The target was the lipid droplet-associated hydrolase from Bombyx.

Target sequence: MDVYETLNNVPTQLIAWGDPFANNSDSDVIVIIPGCPGIPEFYREFGAELYENTKLSVCIVGHAGHGLPSKQLMYMENKKHLFNVRGQLCHKLDLLTNFISHRRKLHLIGHSSGSWLLVELLDRNKQLTKRTVSVNLLFPTLQKIAETRNGKL

Starting minibinder sequence: MPRFKLSREVYRAIVRNILETSDGLTVLIIVNNDPDDDDDDDDDASAIVRLRAELTDDGKLRIVDIEIERN

Here is the predicted structure of the unmutated complex.
């Protein structure tokens, strides 16, 4: 099911199976964080197969600003901080902490630069790490990690 | 339109990592292959690394087990 939510003040496309945003469930949720470009549609078959084979709710989150029409991006030009690396971290943190019930454990899947964001999110947030029972890093790259954390490394 | 695809072996490893619960955090890492086996139909992995980790009191992850499967 295609879902549209405002995450960290950015209109965001998601794809969901089951009910990942239910407030009255304690079942685990699978969250898929894409690589670049962060377009959920590229991962739809993968998400559907995960739902069928795990029976857990699944959510694919598009990256802030990815897939937005150029005109809508122009209206958001004075909010560039929402689209930089820190903005993407806040964007995913908003999803994971404010849209998915705190009762639910997380299975996190990151592809390429999305693996990157996952590692950084968990490193910065102990409560998120305590909720997380599995992490799946698909083809991560070390070069982007060094550039994101330090700018020199 | 680009579509994200995985070999069945990698996909099954992900499902196993999700469904096999244990104490602490389980981490699966899928690593790109060198072109040492150039006939594959789209295997995305040269190695599958499984880690079991524990969250320390200061918020860092400590690795307590490592399993590597090369292919």
């Amino acid at each position: 099911m295609d879902v549209y939510e405002t995450l960290n003040n950015v209109p965001t496309q998601l794809i969901a199976w089951g009910d990942p945003f239910a407030n009255n469930s304690d079942s685990d949720v699978i969250v898929i964080i894409p690589g670049c470009p962060g377009i959920p549609e590229f991962y739809r078959e993968f998400g559907a197969e995960l739902y069928e084979n795990t029976k857990l709710s699944v959510c694919i989150v598009g990256h802030a600003g990815h897939g937005l029409p150029s005109k809508q991006l122009m209206y958001m030009e004075n909010k560039k901080h929402l689209f930089n690396v820190r903005g993407q971290l806040c964007h995913k943190l908003d999803l994971l902490t404010n849209f998915i019930s705190h009762r639910r454990k997380l299975h996190l899947i990151g592809h390429s630069s999305g693996s990157w964001l996952l590692v950084e999110l968990l490193d910065r947030n102990k409560q998120l790490t305590k909720r997380t029972v599995s992490v799946n890093l698909l083809f991560p790259t070390l070069q982007k990690i060094a550039e994101t954390r330090n700018g020199k490394l | 339109m680009p579509r994200f695809k995985l070999s069945r072996e990698v996909y099954r490893a992900i499902v196993r990592n999700i469904l096999e619960t244990s104490d602490g955090l389980t981490v699966l890492i899928i690593v790109n292959n060198d072109p040492d086996d150039d006939d594959d139909d789209d295997d995305d992995a040269s190695a599958i690394v499984r880690l079991r980790a524990e969250l320390t009191d200061d918020g860092k992850l400590r690795i307590v087990d490592i399993e590597i499967e090369r292919n």

All structures and binding changes described here were predicted by computation, not observed in experiments.

## Candidate 1

L6F + I18L + I30L in the binder was predicted to be harmless, and the starting design stayed the baseline. In the binder's helix, L18 kept contact with target I30 and H107 and also reached L50 and T54. In the N-terminal loop, F6 added target H111, but neighbouring F4 lost target F46 and L138, so gains and losses may have cancelled. Binder L30 preserved the strand pairing.

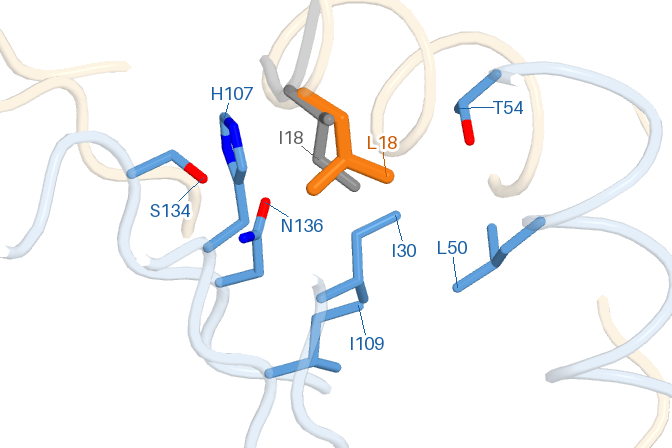
Binder I18L, with the old side chain gray, the new one orange, and target residues including I30, L50, T54 and H107 blue. Each close-up shows one of several predicted models, with close polar atoms joined by dashes; some don't hold up in repeat predictions, and the text doesn't count them.

## Candidate 2

I14M + T26W ranked level with the baseline and was not kept. The longer methionine extended the helix's contacts from target F46 and L138 to L50, I109 and N136. On the binder's first strand, W26 gave up threonine's side-chain hydrogen bond to target V133 but retained the backbone bonds to V133 and V135, which apparently sufficed.

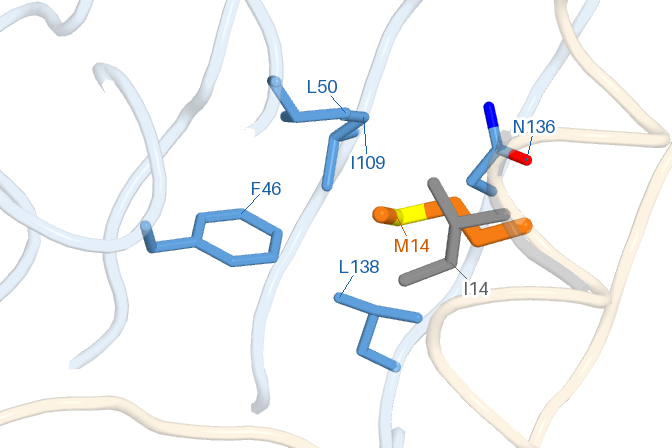
Binder I14M among target F46, L50, I109, N136 and L138.

## Candidate 3

F4L + L6M + L25I left predicted binding about the same, so the baseline stood. Binder L4 still met target Y43, F46 and H111, while M6 took over the contact with target L138 and lost F139. The loop thus seemed to accept different hydrophobic side chains. On the strand, I25 retained only target S134.

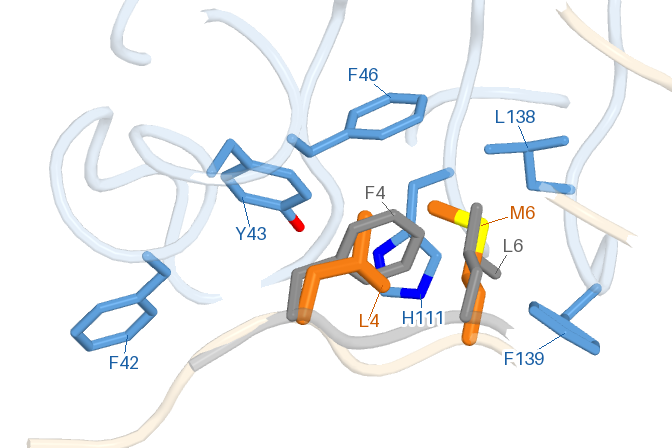
Binder F4L + L6M beside target F42, Y43, F46, H111, L138 and F139.

## Candidate 4

L25F + N32F was predicted to impair binding severely and was discarded. Binder L25 had lain along target T132 through V135, whereas F25 only grazed V133. At the strand's other end, F32 lost contact with target F139. Hydrogen bonds from the side chains of binder N17 and T26 to the target backbone also disappeared, suggesting that one or both rings disturbed how the binder sat.

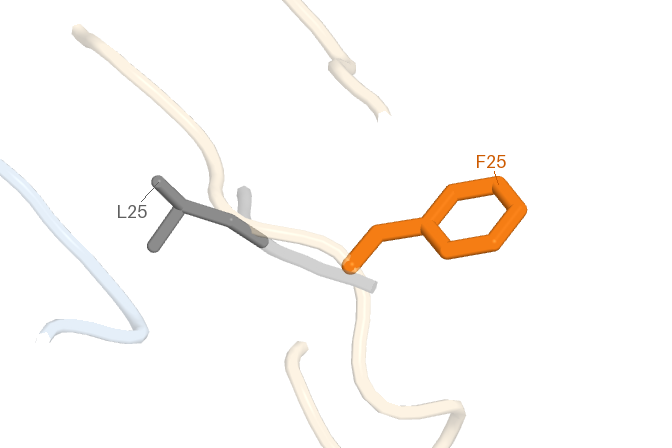
Binder L25F, with the old binder overlaid on the new pose and no target residue near enough to draw.

## Candidate 5

I14H + L61T ranked far lower and was dropped. Binder H14 kept target F46 and L138 and added I109 and N136, while T61, on the third strand, lost target T129. Burying a polar ring among hydrophobic side chains can cost more than added contacts repay, although the loss at position 61 could also have been responsible.

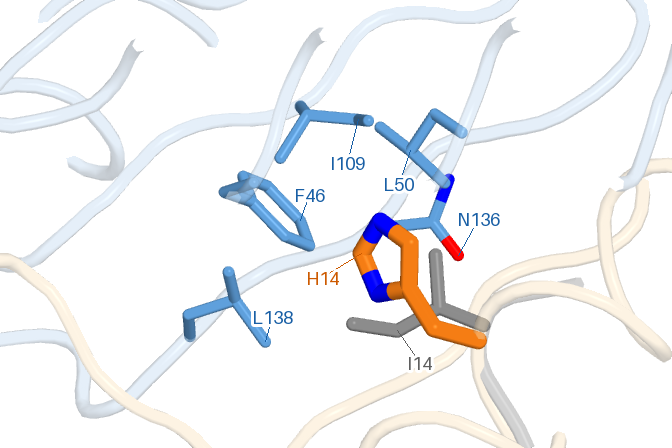
Binder I14H near target F46, I109, N136 and L138.

## Candidate 6

I14V + I18T + L28F was predicted to be very harmful and was not retained. In the helix, the shorter V14 traded target F46 and L138 for N136, and T18 brought a hydroxyl near the target's hydrophobic I30. Binder F28 preserved its strand pairing, yet N17 and T26 lost their side-chain bonds to the target backbone. Poorer hydrophobic filling, crowding by the ring, or both may have contributed.

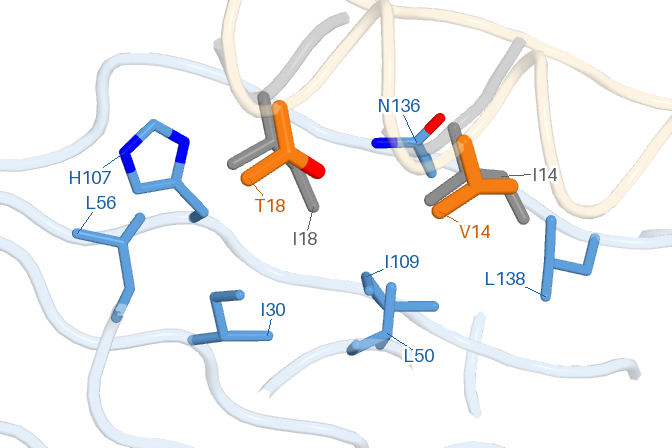
Binder I14V + I18T with target residues including I30, H107, N136 and L138.

## Candidate 7

Y11F + A45Y was predicted to improve binding and became the baseline. In the helix, F11 lay against target F46, E49, L50 and N53 as tyrosine had, without the hydrogen bonds to E49 and N53. The ring therefore seemed to matter more than the hydroxyl. Binder V15 gained target N53, while loop residue Y45, like alanine, only brushed target F139. The contacts did not reveal which substitution helped.

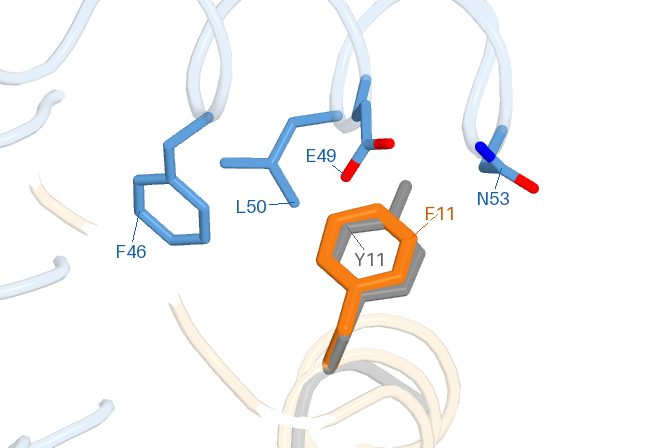
Binder Y11F against target F46, E49, L50 and N53.

## Candidate 8

R8F + I18Y + V31P ranked far below the new baseline and was rejected. Binder Y18 reached further and hydrogen-bonded to target N136, but binder L19 lost target T54, and N17 and T26 lost their side-chain bonds to the target backbone. The large ring may have displaced its neighbours. Binder position 8 stayed clear of the target and P31 scarcely met it, though proline could have distorted the strand.

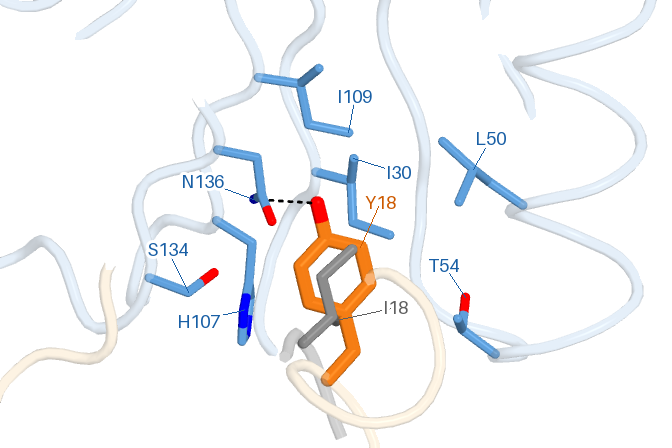
Binder I18Y amid target I30, T54, H107, I109 and N136.

## Candidate 9

With R3M + I18Y + L25Y, binding was predicted to be greatly impaired, and the baseline held. The uncharged M3 lost the loop's salt bridge to target E45, and Y25 exchanged target V133 and S134 for T129. Binder Y18 again gained contacts while L19 lost target T54 and N17 lost its bond to target V135. That repetition supported crowding at position 18 without isolating it.

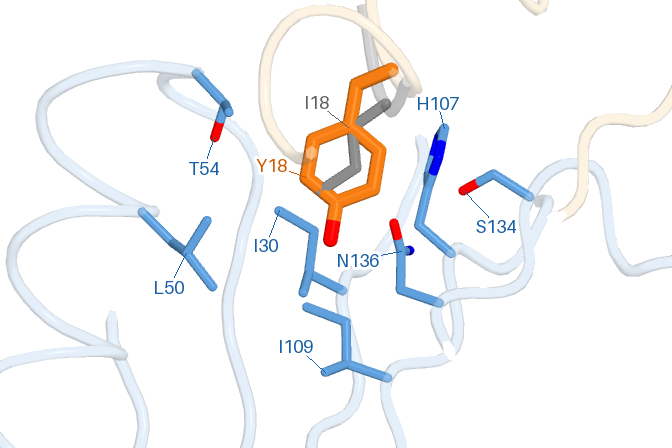
Binder I18Y surrounded by target I30, T54, H107, I109 and S134.

## Candidate 10

V15L + I18L + I30V was predicted to be harmless but was not adopted. Binder L15 still met target N53, L18 kept only target H107, and V30 maintained the backbone bonds to target L137 and F139. These modest aliphatic exchanges apparently suited the surface. Binder R3 lost its salt bridge to target E45, suggesting that this bridge was dispensable.

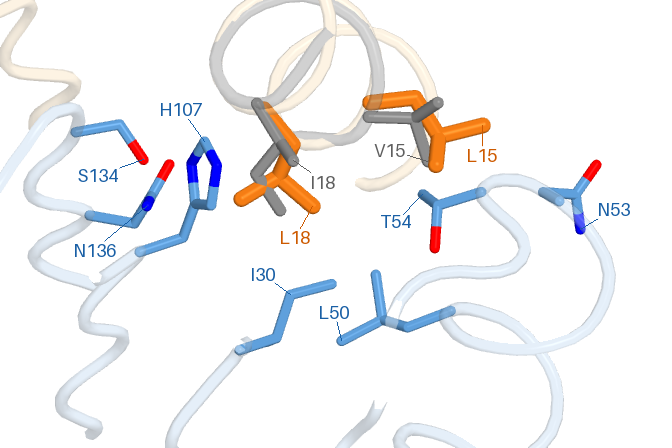
Binder V15L + I18L near target I30, N53, T54 and H107.

## Candidate 11

P2M + L28Y ranked much lower and was set aside. Binder M2 still touched target F42, and Y28 still paired with target V135 and L137. However, binder N17 and T26 lost their side-chain bonds to the target backbone, as they had alongside L28F. An aromatic ring at position 28 plausibly disturbed its surroundings even with its own backbone bonds intact.

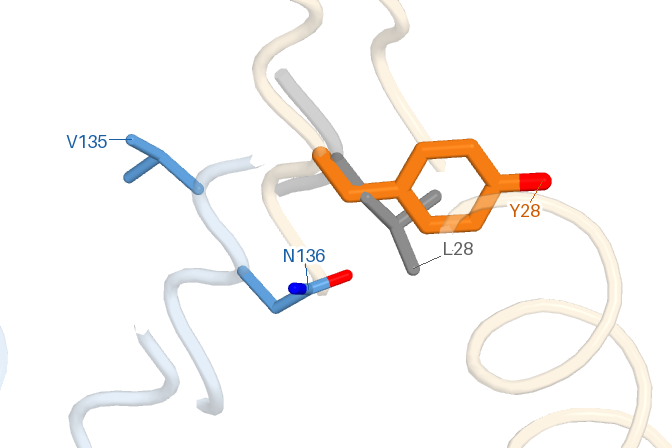
Binder L28Y next to target V135 and N136.

## Candidate 12

M1R + L55R made little difference to predicted binding and was not carried forward. On the second strand, R55 stayed against target K130 and added a hydrogen bond to the backbone of T129; arginine's long aliphatic stem may have stood in for leucine. At the binder's terminus, R1 left target F42 and only skimmed E41.

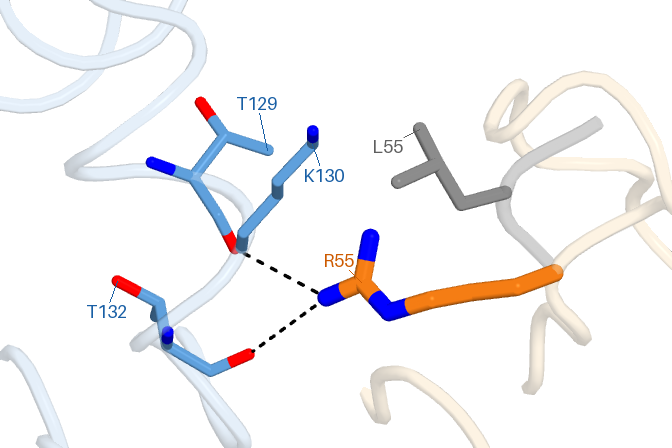
Binder L55R beside target T129, K130 and T132.

## Candidate 13

V10L + L25I + N32P was predicted to be helpful, and all three substitutions entered the baseline. At the end of the first strand, P32 kept target F139 and added P140, while the backbone of binder P35 gained a hydrogen bond to target T141. Proline's rigid ring may have settled the strand's exit. Binder I25 lost target V133 and L10 lightly touched target F139, but no single substitution could be credited.

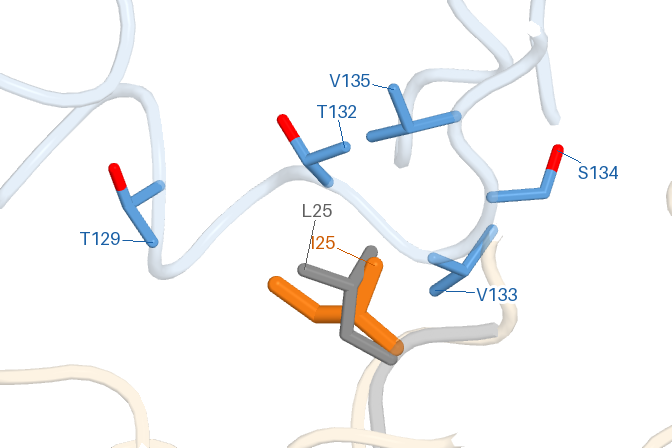
Binder L25I alongside target T129, T132, V133, S134 and V135.

## Candidate 14

D39P + Y45L ranked lower, leaving the baseline in place. Both changes lay in a binder loop, where position 39 had no lasting target contact and L45 lost tyrosine's faint touch on target F139. Binder P32 also lost target P140, and P35 its bond to target T141, pointing to an indirect effect through loop shape.

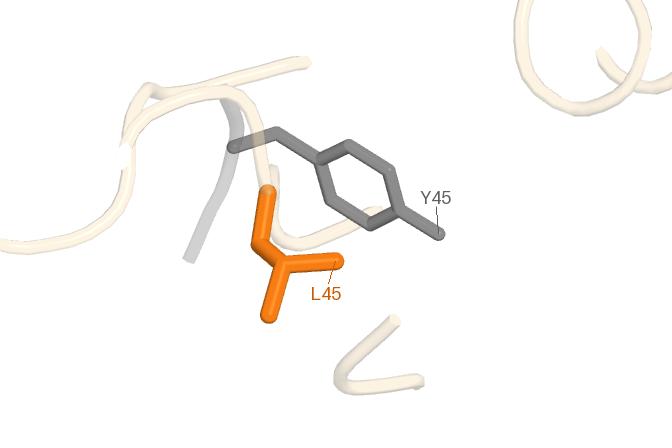
Binder Y45L, with the old binder superimposed on the new pose and no target residue close enough to show.

## Candidate 15

I14V + D39P was predicted to be harmless, and the baseline was unchanged. Binder V14 made only glancing contacts where isoleucine had rested on target F46 and L138, and binder P35 again lost its bond to target T141. This tolerance shifted suspicion toward Y45L in candidate 14 and, allowing for a different baseline, toward I18T or L28F in candidate 6.

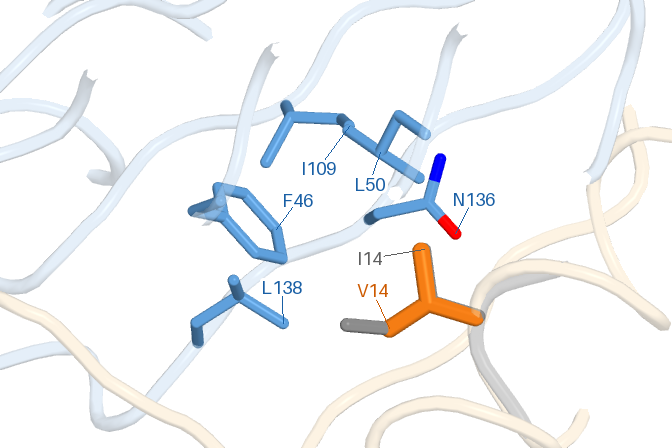
Binder I14V facing target F46, L50, I109, N136 and L138.

## Candidate 16

T26L + D39P + R62E ranked about even with the baseline and was not kept. Like tryptophan earlier, binder L26 lost the side-chain bond to target V133 but preserved the strand pairing, so this position seemed to work mainly through its backbone. Binder positions 39 and 62 made no lasting target contact, and the bond from P35 to target T141 again appeared expendable.

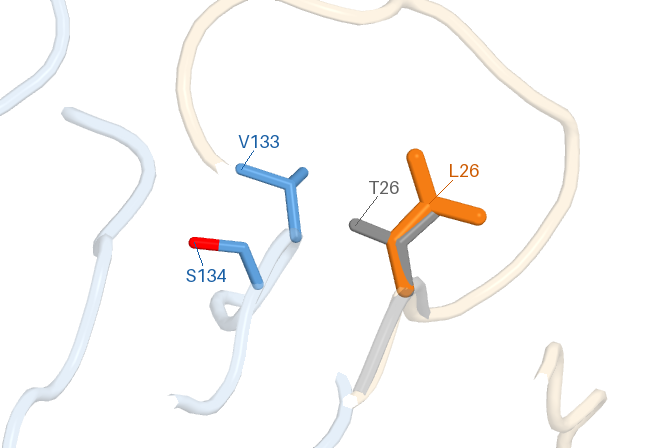
Binder T26L by target V133 and S134.

## The final design and what the predictions favored

Candidate 13 was the best design. It carried V10L + Y11F + L25I + N32P + A45Y, ranked far higher than the start, and had a confidently predicted interface.

Final sequence: MPRFKLSRELFRAIVRNILETSDGITVLIIVPNDPDDDDDDDDDYSAIVRLRAELTDDGKLRIVDIEIERN

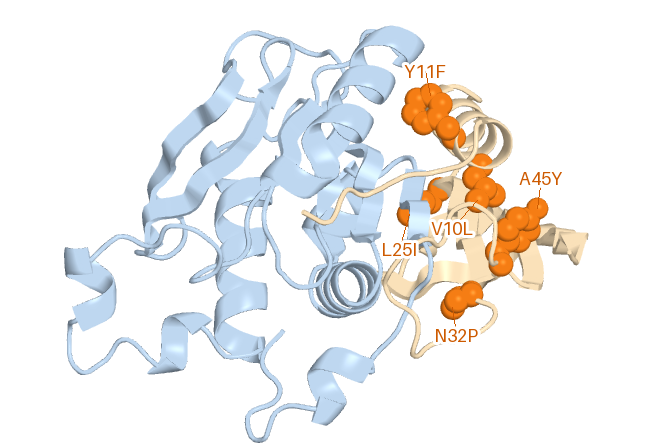
The final complex, with the target pale blue, the binder pale orange, and side chains that differ from the start as orange spheres.

The predictions favored a binder strand whose positions 26, 28 and 30 paired through the backbone with target V133, V135, L137 and F139. Position 26 accepted varied side chains, while the best designs had leucine at 28 and aliphatic residues at 25 and 30. Proline at 32 and tyrosine at 45 each belonged to a favorable combination.

Beside the strand, the predictions favored hydrophobic cover for target F46, L50 and L138: nonpolar residues at binder positions 4 and 6, a phenyl ring at 11, and isoleucine, methionine or valine at 14. Isoleucine or leucine suited position 18, against target H107. Binder N17 seemed worth preserving, since every candidate that lost its bond to target V135 ranked far lower.

The choices to avoid, although each was tested only in combination, were aromatic rings at binder positions 18, 25 and 28, and polar residues at 14 and 18. Overall, the predictions favored hydrophobic side chains that fitted without displacing their neighbours over those that simply made more contacts.